Side-chain swaps in a nanobody against a Pseudomonas response regulatory domain-containing protein

Target sequence: MKPRSLDIQRQILVLEDDPRQRELLTEILTEQGLNVVAVASSDDALAHMDTRGSDTKLVIADVNVPGMLDGLAFAQLAAASWPTVPFIIISGYIDQDLAILPRRAAFLPKPWGVDDLCQLVENLLPRR

Starting nanobody (the binder), numbered sequentially like the target: EVQLVESGGGLVQAGGSLRLSCVASGIIVSENAMAWYRQPPGNERDWVATIYGGRIAYADSVKGRFTVSRDNAKNTLYLQMNSLEPEDTATYYCWDQRNKIWGQGTLVTVSS

All structures and outcomes here were predicted by computation, and none rests on a binding measurement.

Design 1. Applied to the starting binder, Y52R/R98K was predicted to disfavor binding strongly. Binder Tyr52, in CDR2, had rested against target Leu46, Met68, Leu69 and Leu77, and binder Arg98, in CDR3, against Met68. The variant could not be placed reliably on the target. A charged arginine probably suited that hydrophobic patch poorly, although the two swaps were not separated.

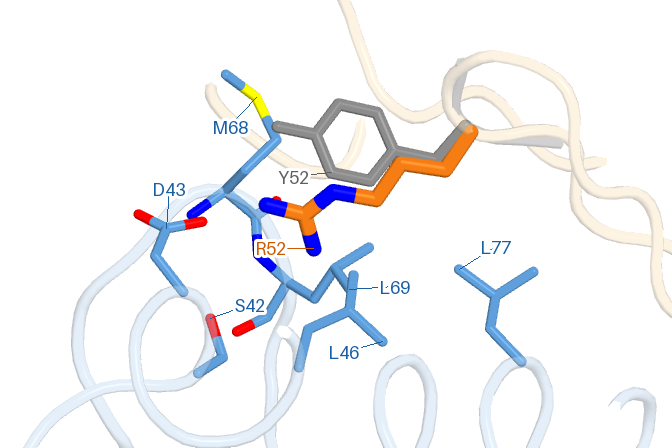
Y52R overlaid on the earlier pose near target Leu46, Met68, Leu69 and Leu77, with the old side chain gray, the new one orange and target residues blue. Throughout, dashed lines are the polar contacts of just the one model drawn; some don't hold up in repeat predictions, and the text doesn't count them.

Design 2. Predicted affinity after T50I/Y52I stood far below that of the starting binder. In CDR2, Thr50 had hydrogen-bonded to target Gln76 and touched Leu77. Isoleucine could not supply that bond, and at position 52 it offered less reach than the ring. No dependable pose emerged, suggesting that hydrophobic character alone was insufficient.

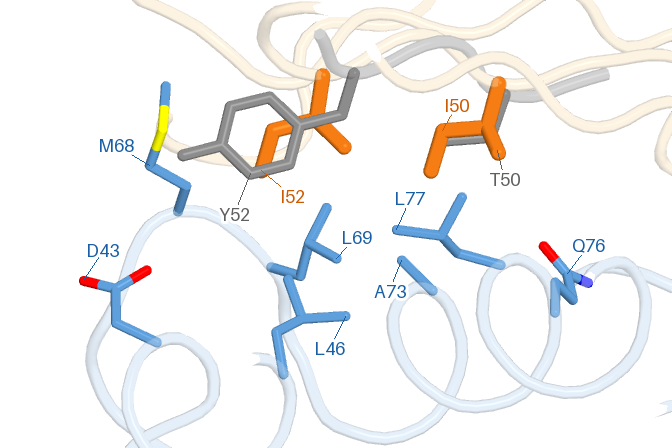
Y52I and T50I with target Leu46, Met68, Leu69, Gln76 and Leu77.

Design 3. The computed verdict on R55F/Q97L was greatly reduced binding. In CDR2, Arg55 had lain against target Leu46 and formed a salt bridge with Asp50. In CDR3, Gln97 had contacted target Leu69 and Ala73 and hydrogen-bonded to Asp70. Neither replacement could keep its polar interaction, and the modelled pose was uncertain.

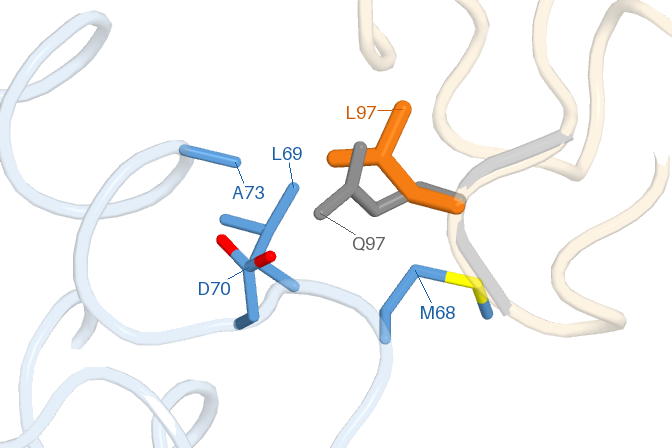
Q97L overlaid on the earlier pose near target Met68, Leu69, Asp70 and Ala73.

Design 4. Applied to the starting binder, G53Q/Q97L favored predicted binding. Binder position 53, in CDR2, had no stable target contact before or after. Leu97 gave up the bond to target Asp70 and only grazed Met68, Leu69 and Ala73, while binder Asp60 lost its salt bridge to target Arg103. These contacts did not explain the gain, but the tolerance of Q97L pointed to R55F as the likelier liability in design 3. Both swaps were carried forward.

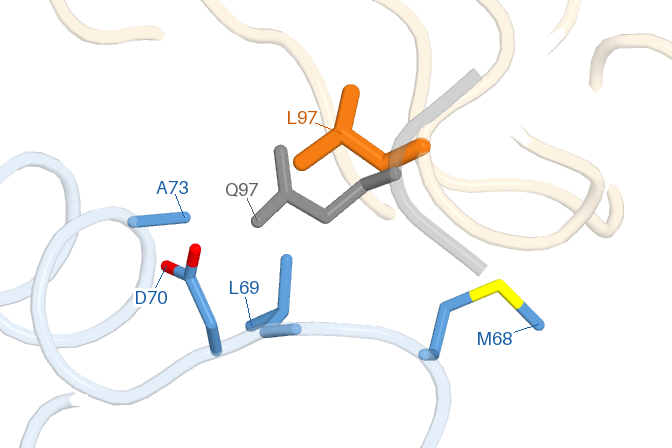
Q97L with target Met68, Leu69, Asp70 and Ala73.

Design 5. Modelled affinity after G54K/R55Y stood above that of the best design so far, design 4. In CDR2, Lys54 formed a salt bridge with target Asp50 where glycine had made no lasting contact. Tyr55 replaced the arginine's bridge with a hydrogen bond to Asp50, kept the Leu46 contact and added target Leu77 and Trp82. The pair apparently satisfied the acid while covering more hydrophobic surface, outweighing the loss of the bond from binder Thr50 to target Gln76. Both swaps were kept.

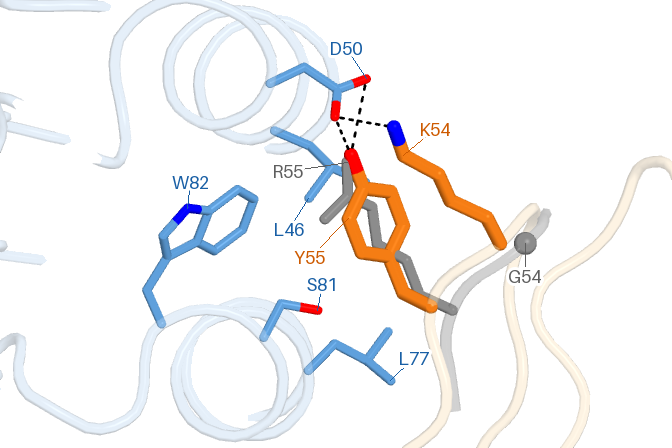
R55Y and G54K with target Leu46, Asp50, Leu77 and Trp82.

Design 6. The verdict on A33S/I56L was a large predicted loss of binding relative to design 5. In CDR1, Ala33 had sat against target Met68, whereas serine merely brushed Met68, Leu69 and Ala73. Binder Asn32 also lost its Met68 contact, although Thr50 regained its bond to target Gln76. Position 56, in CDR2, remained marginally in touch with target Leu77 and Ala80. A polar hydroxyl may have loosened the fit around Met68.

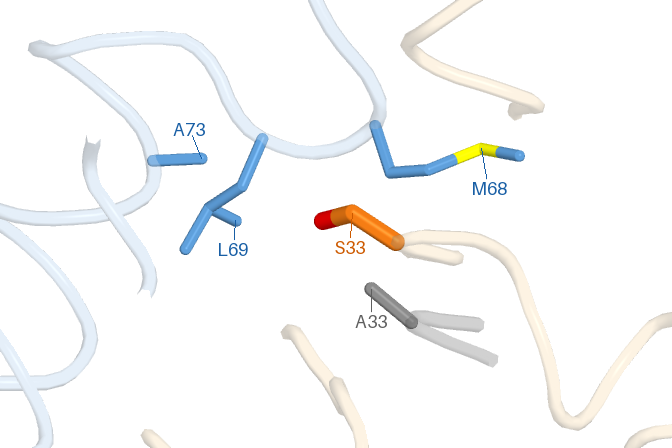
A33S with target Met68, Leu69 and Ala73.

Design 7. Applied to design 5, A57V/L97W strongly disfavored modelled binding. Binder Ala57, in CDR2, had fitted against target Leu77, and Leu97 had skimmed Met68, Leu69 and Ala73. Both swaps added bulk, and no trustworthy pose was obtained. Crowding at either site was a plausible cause.

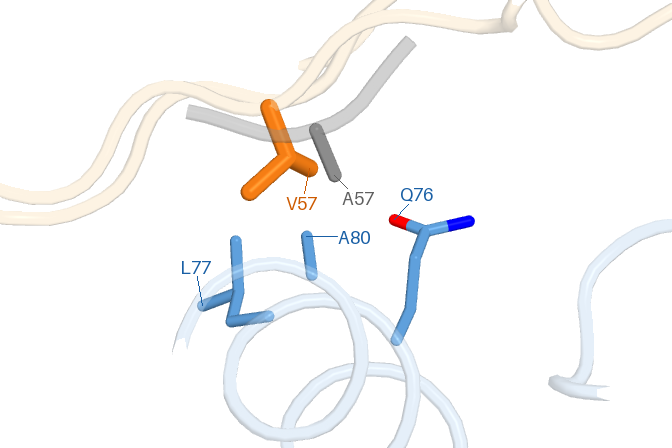
A57V with target Gln76, Leu77 and Ala80.

Design 8. Predicted affinity after L97V/R98K stood about level with that of design 5. Binder Val97 lightly touched the same target residues as leucine, plus Asp70, and Lys98 preserved the Met68 contact. Binder Lys100 gained a salt bridge to target Asp70 and Thr50 bonded to target Gln76, without net benefit. These conservative swaps appeared tolerable, which implicated Y52R in design 1. Design 5 remained the best design so far.

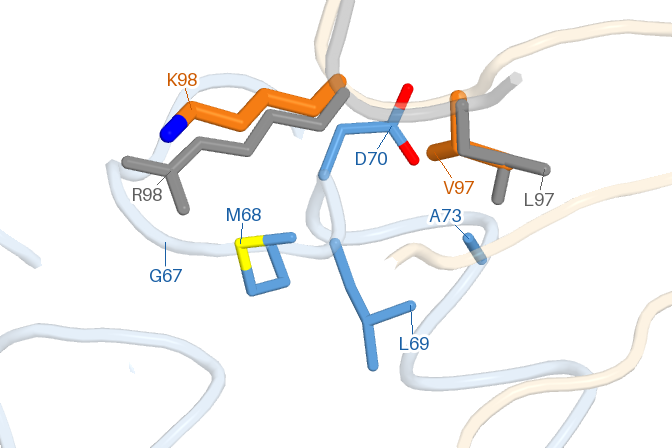
L97V and R98K with target Met68, Leu69, Asp70 and Ala73.

Design 9. The computed verdict on K54N/L97F was much weaker binding than for design 5. Neutral asparagine could not maintain the salt bridge from binder position 54 to target Asp50, and phenylalanine put a ring where leucine had lain near target Met68, Leu69 and Ala73. The pose was unresolved. As in design 7, an aromatic at 97 may have been too bulky, though the lost charge could also have been responsible.

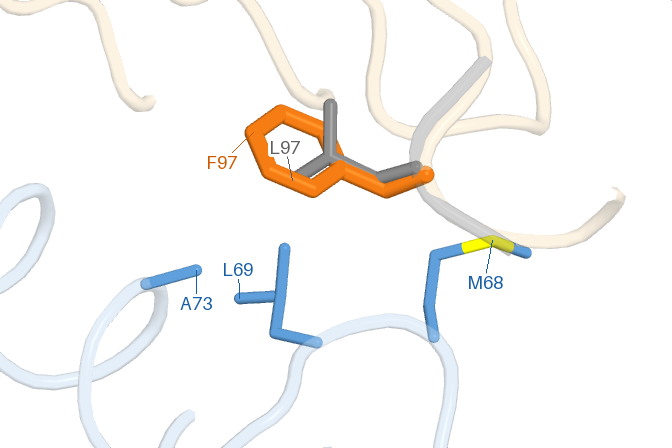
L97F overlaid on the earlier pose near target Met68, Leu69 and Ala73.

Design 10. Applied to design 5, N32W/Y52F was predicted to disfavor binding. In that design, binder Tyr52 hydrogen-bonded to target Asp43 as well as contacting Leu46, Met68 and Leu69. Phenylalanine kept the hydrophobic contacts but lacked the hydroxyl for the bond. In CDR1, Trp32 touched target Met68, just as asparagine had. The missing bond offered the simplest explanation, although a cost from tryptophan was not excluded.

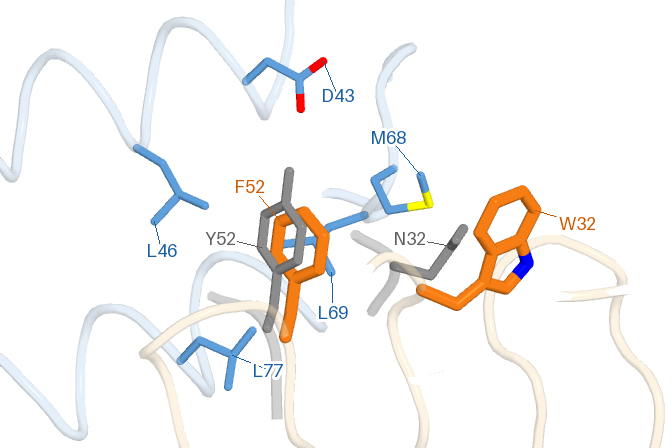
Y52F and N32W with target Asp43, Leu46, Met68 and Leu69.

Design 11. Modelled affinity after T50V/Y55K stood far below that of design 5. Valine removed the hydroxyl of binder Thr50, beside target Leu77. Lysine at 55 could in principle pair with target Asp50, but lacked the ring that had covered Leu46, Leu77 and Trp82. No reliable arrangement was found, hinting that positive charge could not replace that packing.

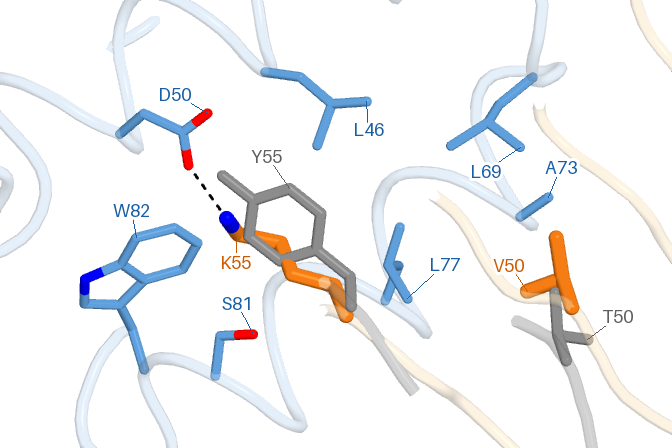
Y55K and T50V with target Leu46, Asp50, Leu77 and Trp82.

Design 12. The verdict on A33G/Y52V was sharply reduced predicted binding against design 5. Glycine removed the binder methyl group beside target Met68, while valine could neither bond to target Asp43 nor match the tyrosine's span over Leu46, Met68 and Leu69. The binder had no well-defined pose, possibly because both swaps stripped cover from the same patch.

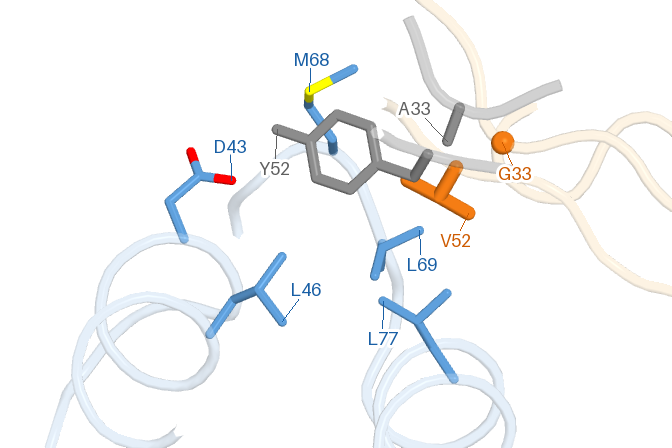
Y52V and A33G with target Asp43, Leu46, Met68 and Leu69.

Design 13. Applied to design 5, T50E/Y55H strongly disfavored computed binding. The pose shifted. Binder Glu50 stayed against target Leu77, and both new residues hydrogen-bonded to target Ser81. His55 kept target Leu46, Asp50 and Trp82 but lost Leu77. Binder Asn32 and Tyr52 left target Met68, and framework Trp47 traded target Ile100 for Ala80. New contacts, including binder Tyr52 against target Asp43 and Leu97 against target Leu77, apparently failed to offset the disturbed hydrophobic fit.

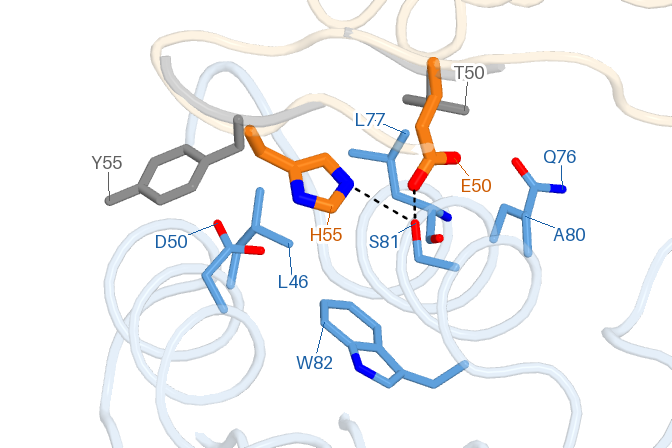
Y55H and T50E, with the old binder overlaid on the new pose, near target Leu46, Asp50, Leu77, Ser81 and Trp82.

Design 14. Predicted affinity after Y52F/Y55P stood far below that of design 5. The swaps removed the binder groups that had hydrogen-bonded to target Asp43 and Asp50. Proline also lacked the reach to cover target Leu46, Leu77 and Trp82, and may have distorted CDR2. The complex could not be modelled with confidence.

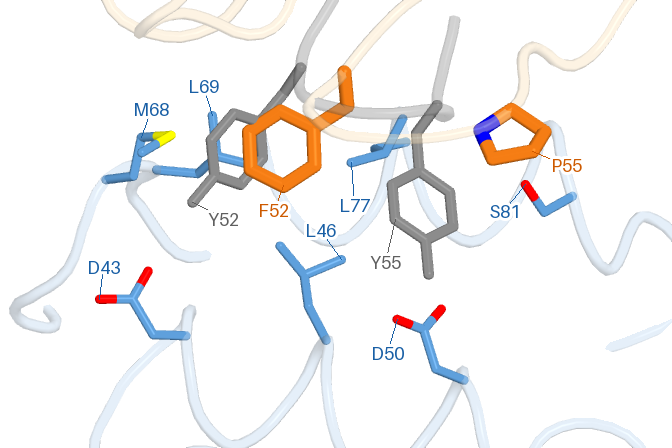
Y52F and Y55P with target Asp43, Leu46, Asp50, Met68 and Leu77.

Design 15. The computed verdict on Y52F/Y55S was greatly reduced binding relative to design 5, again without a credible pose. Serine at binder position 55 avoided proline's backbone constraint and offered a hydroxyl, but was probably too short to reach target Asp50 or cover Leu46, Leu77 and Trp82. The milder loss with Y52F in design 10 suggested that removing Tyr55 added substantially to the cost.

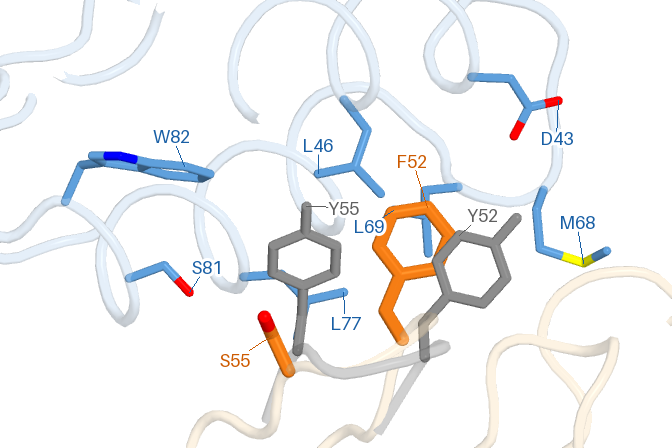
Y52F and Y55S overlaid on the earlier pose near target Asp43, Leu46, Leu77 and Trp82.

Design 16. Applied to design 5, M34L/R98K favored predicted binding. Binder position 34, in CDR1, made no steady contact with the target as either residue, and Lys98 lay against target Met68 as arginine had. The contacts left the gain unexplained, and neither swap was tested alone. Both were retained.

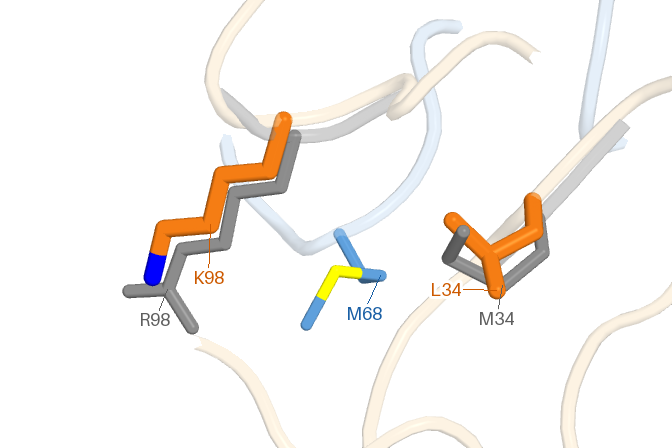
R98K and M34L with target Met68.

Design 16 was the best overall, carrying M34L/G53Q/G54K/R55Y/Q97L/R98K. Its predicted binding was far better than that of the starting binder, and its interface was modelled with moderate confidence.

Final sequence: EVQLVESGGGLVQAGGSLRLSCVASGIIVSENALAWYRQPPGNERDWVATIYQKYIAYADSVKGRFTVSRDNAKNTLYLQMNSLEPEDTATYYCWDLKNKIWGQGTLVTVSS

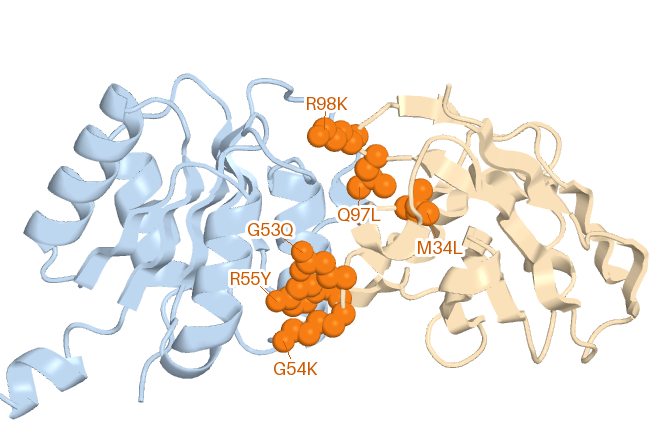
The whole final complex, with the target pale blue, the binder pale orange and side chains that differ from the start as orange spheres.

The predictions favored a binder that covered the target's hydrophobic Leu46, Met68, Leu69, Leu77 and Trp82 while satisfying the neighboring acids. CDR2 carried most of this interface. Tyr52 and Tyr55 each combined a ring for packing with a hydrogen bond, to target Asp43 and Asp50 respectively, and Lys54 added a positive charge opposite Asp50. Small binder residues completed the fit, with Ala33 against target Met68, and Thr50 and Ala57 against target Leu77. Binder position 98 accepted lysine or arginine beside Met68, and position 97 accepted leucine or valine. From the framework, Trp47 lay against target Gln76 and Ile100, and Asp60 again paired with target Arg103 in the final design.

Because swaps came in pairs, individual effects remained inferences. On that basis, the predictions argued against replacing either binder tyrosine, removing the charge at 54, placing an aromatic at 97, enlarging Ala57, or altering Ala33 or Thr50. Extra polar contacts alone did not ensure a predicted gain.